A phenylalanine on a helix of the target, a BON domain-containing protein from Bacteria candidate phyla, sits at the centre of the site. The starting design, a 63-residue minibinder, meets it with its third and fourth helices.

Target sequence: MTTAAMVGAAAALVAAGCTMGAQTMEQALAFQRWRRCNTFATITLQRIDLDGRVIVTGGETEQGRFLECMATEAREQQRSKPDLVVPAPVVNPLPR

Starting design: SIEEILRANEEGTASPEEIAQGILEEVEKVKDPDSRRFLRQFLEDARGNKNAYSIILKLLLEQ

This is the structural model for those sequences.
């Protein structure tokens, strides 16, 4: 009974993601980031890819602040999960 | 009651279909349309997977 106390909920979720379709965990973490940054009227979620890449449509006015929010949330998650790879979000322009 | 559904899923006292229906009812209460759409798709992709249902329920609790 050596190191069982060292396994955190975050580590268990990552392992379960691998056995349940590894993409589920990456998308769940990306959804958490997006939800916390979902405060900009012109930014609309288009999709979250299987690797956790967040694709939004948005106007130029708010995209800088949105991207900065997403980067901040990614750094917070990486403090808890140092091995987490976070793909950069994509902001598609509004149609002309 | 998201906590009740989570406990039932973890203890195995409800069928996968019952868990999925409970999750869907909670997802339909989500006010943000983009969040609701994502969570519906995530639930559909989870299809019978007990651990995936647990992940969705934990996302719902953080609302």

All structures and effects on binding described here are computed predictions, not laboratory measurements. Substitutions always refer to the binder and are made on the current lead, initially the starting design.

## Round 1: S35M

Binder S35, in helix 3, rests against target F31. With methionine there, the design scores far below the current lead. No reliable binding arrangement emerges, perhaps because the longer side chain lacks room beside the ring.

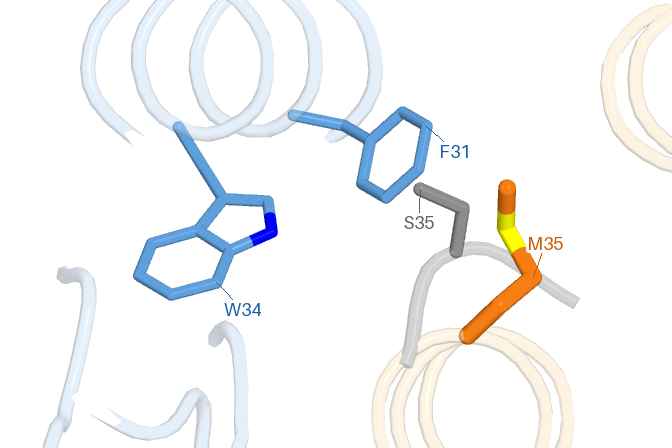
S35M beside target F31 and W34, with the old side chain gray, the new one orange and target residues blue. Each close-up shows one of several predicted models, with close polar atoms joined by dashes; the text counts only contacts that most of the models share.

## Round 2: D32M

The binder's loop residue D32 hydrogen-bonds to target N38. Predicted affinity decreases sharply with methionine, and the binder's placement becomes uncertain. Losing the polar partner for that amide is a likely cause.

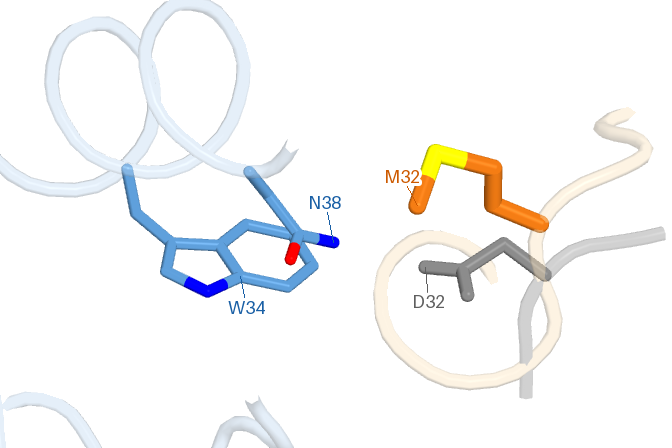
D32M with target W34 and N38.

## Round 3: N51E

In binder helix 4, N51 lies against target M20. The glutamate variant comes out behind in the prediction. E51 makes no lasting contact, although binder I55 gains one with target T24. A charge may be a poor neighbour for the nonpolar methionine.

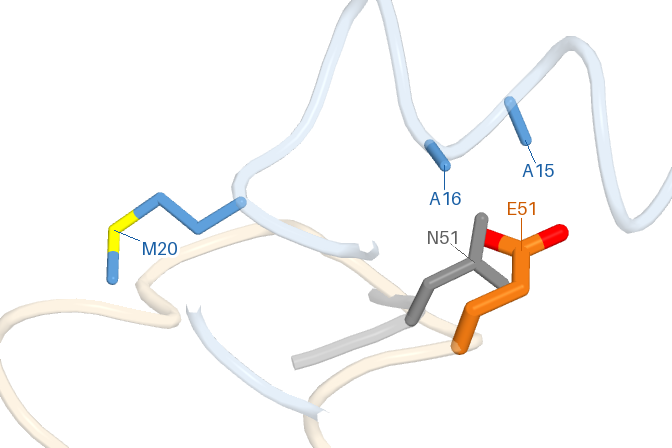
N51E near target A15, A16 and M20.

## Round 4: R37G

From binder helix 3, R37 hydrogen-bonds to the backbone of target L45, a strand residue. The modelled interaction gets much weaker with glycine, leaving no dependable pose. Removing the side chain probably costs that bond and may also loosen the helix.

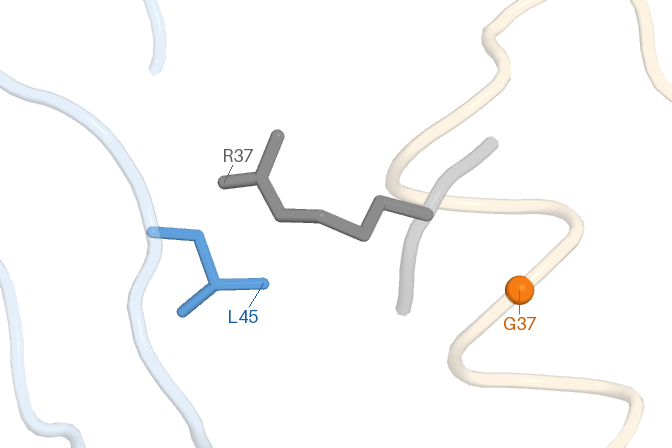
R37G next to target L45.

## Round 5: S35R/Q63D

Binder S35 contacts target F31, while the terminal Q63 only grazes target F31 and R35. The pair scores far below the current lead and cannot be placed reliably. Crowding at binder position 35 would fit round 1, but neither substitution is isolated.

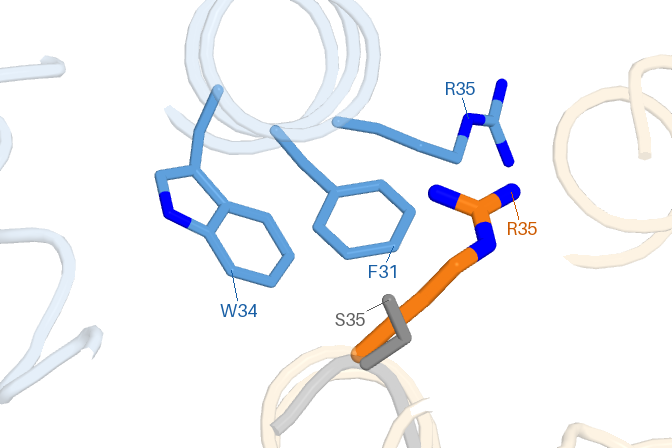
S35R laid onto the earlier pose, with target F31, W34 and R35.

## Round 6: D32Y/L39A/A52Y/I55H

On the binder, D32 bonds to target N38, L39 touches target F31, A52 brushes target M20, and I55 lies against target L13 and M25. Predicted affinity decreases steeply, and no convincing complex forms. A lost hydrogen bond, thinner hydrophobic packing and added bulk could each contribute.

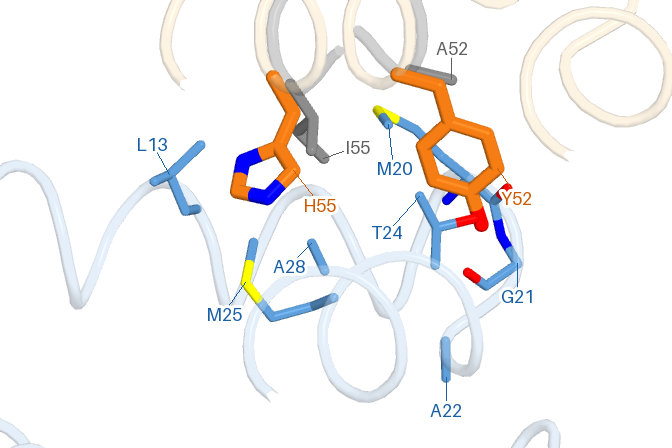
I55H and A52Y laid onto the earlier pose, near target L13, M20 and M25.

## Round 7: S35Y/F42Y

Both positions lie in binder helix 3, where S35 meets target F31 and F42 meets target T24 and A28. The double tyrosine comes out far behind in the prediction, with its docking unresolved. A bulky ring replacing the serine is a plausible cause, though the effects cannot be separated here.

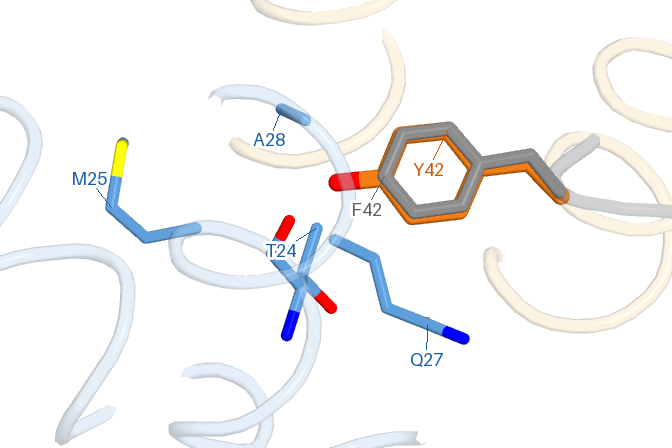
F42Y laid onto the earlier pose, beside target T24, M25, Q27 and A28.

## Round 8: D32S/F38Y

Binder D32 bonds to target N38, and binder F38 nestles among target Q27, F31 and I48. The modelled interaction gets far weaker, and the binder finds no clear position. Serine may be too short for the bond, or the tyrosine hydroxyl may fit a partly nonpolar pocket badly.

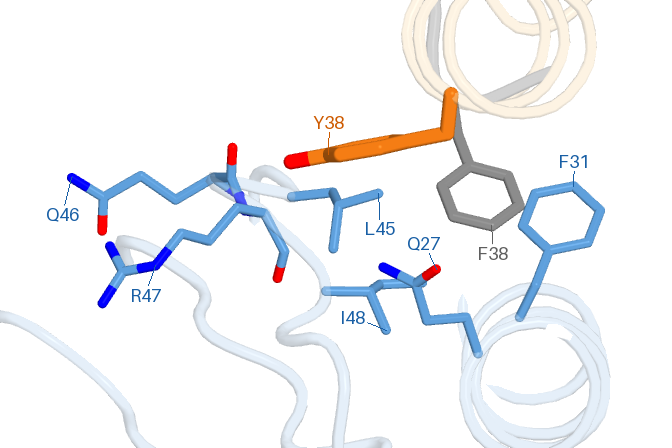
F38Y laid onto the earlier pose, among target Q27, F31, L45 and I48.

## Round 9: N9L/K31E/F42M/K58E

Binder N9 and K31 have no stable target contact, F42 rests on target T24 and A28, and K58 skims target L13. This variant scores below the current lead. M42 keeps the same partners, and binder I55 picks up target T24. The contacts do not clearly explain the loss, though a flexible chain may pack less well than a ring.

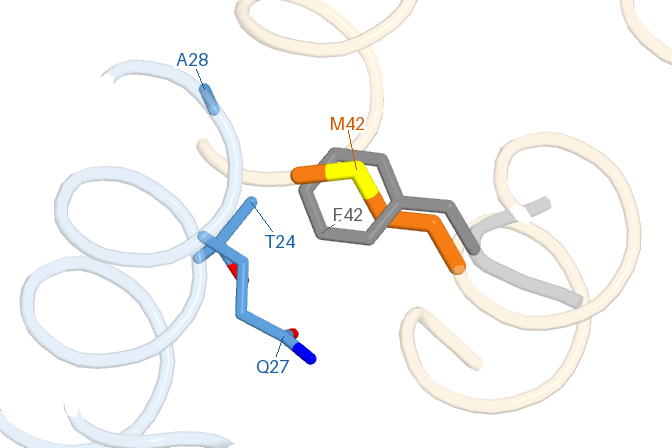
F42M against target T24, Q27 and A28.

## Round 10: T13L/F42M

Binder T13 sits in a loop without lasting target contact, while F42 again starts against target T24 and A28. Predicted affinity decreases greatly, and the pose is unreliable. Since M42 still docks in round 9, T13L or the combination may be responsible, possibly through the binder's fold.

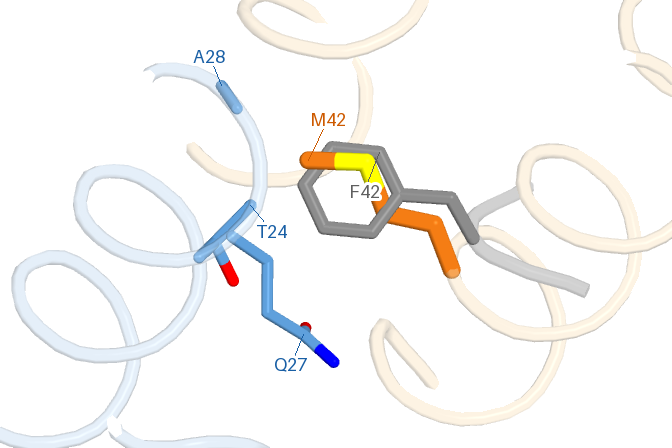
F42M with target T24, Q27 and A28.

## Round 11: E62D

Near the binder's C-terminus, E62 touches and hydrogen-bonds to target Q32 and forms a salt bridge with target R35. Aspartate comes out ahead in the prediction, and this design becomes the current lead. D62 keeps the bond and the bridge but gives up the packing. The shorter side chain may hold the same polar links with less flexibility to lose.

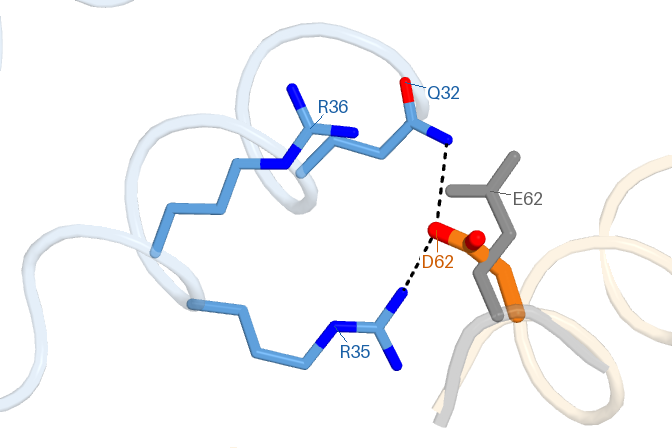
E62D beside target Q32, R35 and R36.

## Round 12: K29R/F42Y/D45N/I56L

In the current lead, binder F42 lies against target T24 and Q27, while binder K29, D45 and I56 make no consistent target contact. The modelled interaction gets stronger, and all four substitutions carry forward.

The pose shifts. Binder Y42 touches target Q23 and A28 and hydrogen-bonds to the backbone of target T24. Binder N45 rests on target A22 and bonds to its backbone, while R29 and L56 stay unengaged. The new bonds plausibly explain the gain, although no substitution is tested alone. The result also points to S35Y as the likelier problem in round 7.

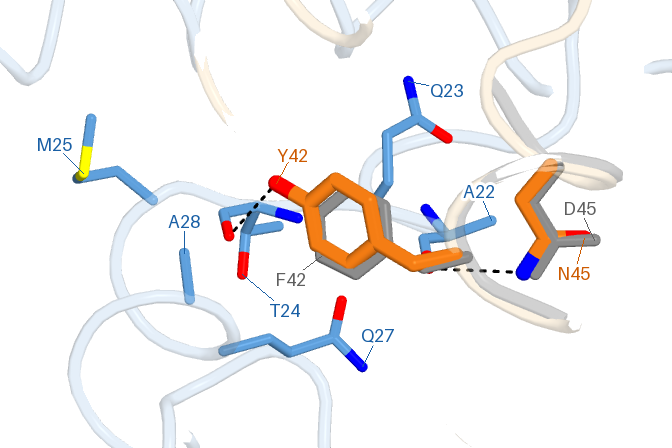
F42Y and D45N near target A22, Q23, T24 and A28, with the old binder laid onto the new pose.

## Round 13: Q21R/K50R

Neither Q21 in binder helix 2 nor K50 in helix 4 holds a contact with the target. Predicted affinity increases, so both arginines join the current lead. They do not engage the target either, and the contacts leave this gain unexplained.

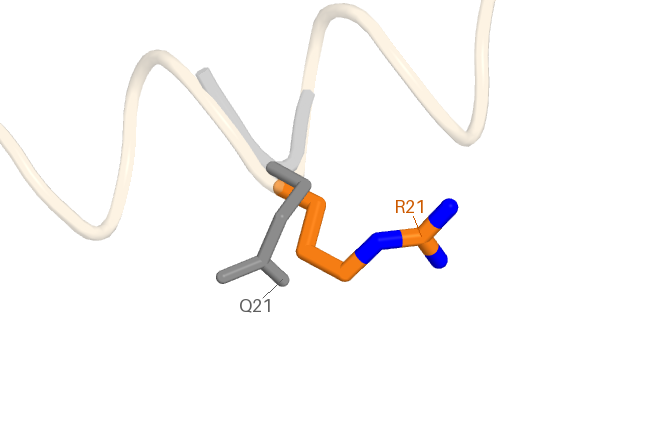
Q21R, with no target residue close enough to be drawn.

## Round 14: S35L/F38V

Binder S35 and F38 both touch target F31, with F38 also reaching target Q27 and I48. The variant scores far below the current lead and has no trustworthy pose. Leucine may crowd the target's ring, while valine probably underfills the neighbouring pocket.

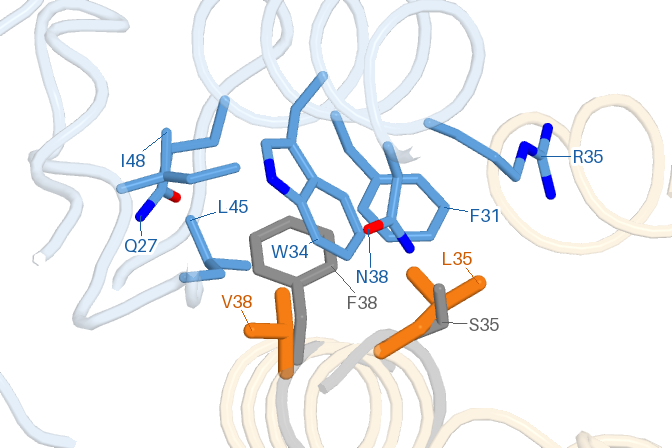
F38V and S35L laid onto the earlier pose, with target Q27, F31, W34 and I48.

## Round 15: D32E/R37W/L39R/N45D

Binder D32 bonds to target N38, R37 bonds to the target's L45 backbone, and L39 meets target F31. Binder N45 lies on target G21 and A22, bonding to the latter's backbone. The set comes out far behind in the prediction, without a settled complex. Likely causes include disrupted hydrogen bonds and a charge placed in hydrophobic packing.

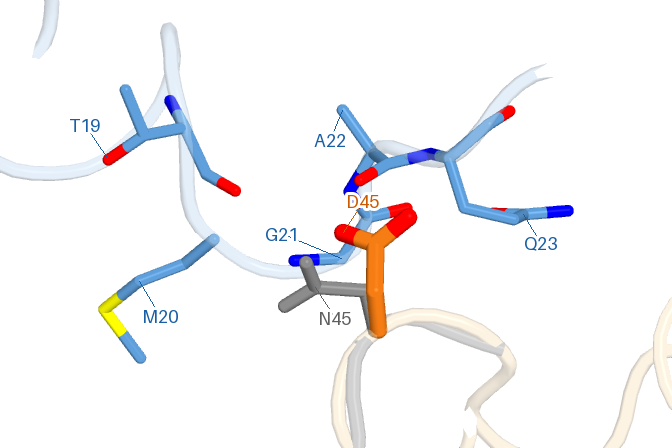
N45D laid onto the earlier pose, near target G21, A22 and Q23.

## Round 16: V30I/S35A/L59F/D62E

Binder V30 has no regular target contact, and S35 touches target F31. Binder L59 sits against target A28, F31 and Q32, with its backbone bonded to target R35, while D62 links to target Q32 and R35. The modelled interaction gets much weaker, and the binding mode is undefined. D62E undoes an earlier gain and phenylalanine may be too bulky, but the individual contributions are unknown.

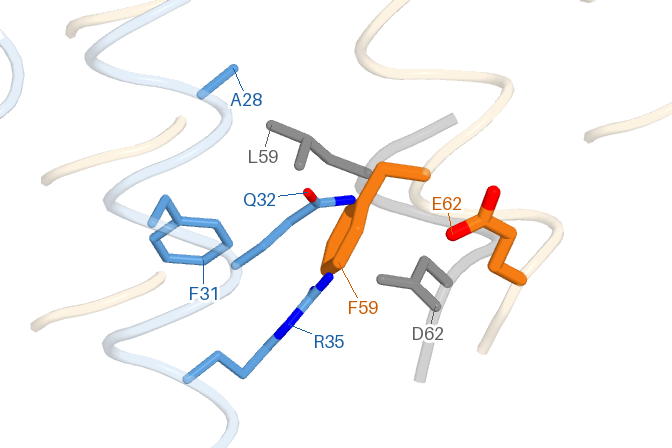
L59F and D62E laid onto the earlier pose, with target A28, F31, Q32 and R35.

## What the predictions favor

The best design is the one from round 13, carrying Q21R/K29R/F42Y/D45N/K50R/I56L/E62D. It scores far above the start, and its interface is predicted with confidence.

Final design: SIEEILRANEEGTASPEEIARGILEEVERVKDPDSRRFLRQYLENARGNRNAYSILLKLLLDQ

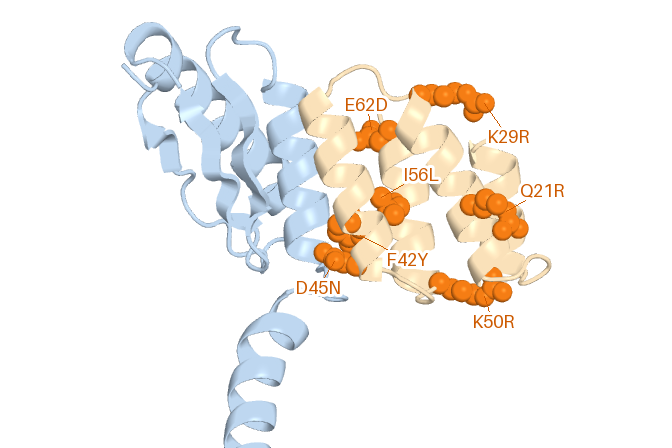
The final complex, with the target pale blue, the binder pale orange and side chains that differ from the start as orange spheres.

The predictions favor a close fit around target F31, supplied by the binder's small S35, aromatic F38 and aliphatic L39 and L59. Binder I55 adds nonpolar packing against target M25.

Polar links surround this core. Binder D32 pairs with target N38, binder D34 and R37 bond to the target's L45 backbone, and aspartate is preferred to glutamate at binder position 62, facing target Q32 and R35. Along the target loop at A22 to T24, the favored design offers side chains that can hydrogen-bond to backbone, namely Y42 and N45, introduced together.

The clearest things to avoid, from single substitutions in the binder, are methionine at 32 or 35, glycine at 37 and glutamate at 51. Every variant that alters binder S35, F38, L39 or L59 falls far behind in the prediction, so those side chains are best kept, although the evidence for the last three comes only from combined substitutions.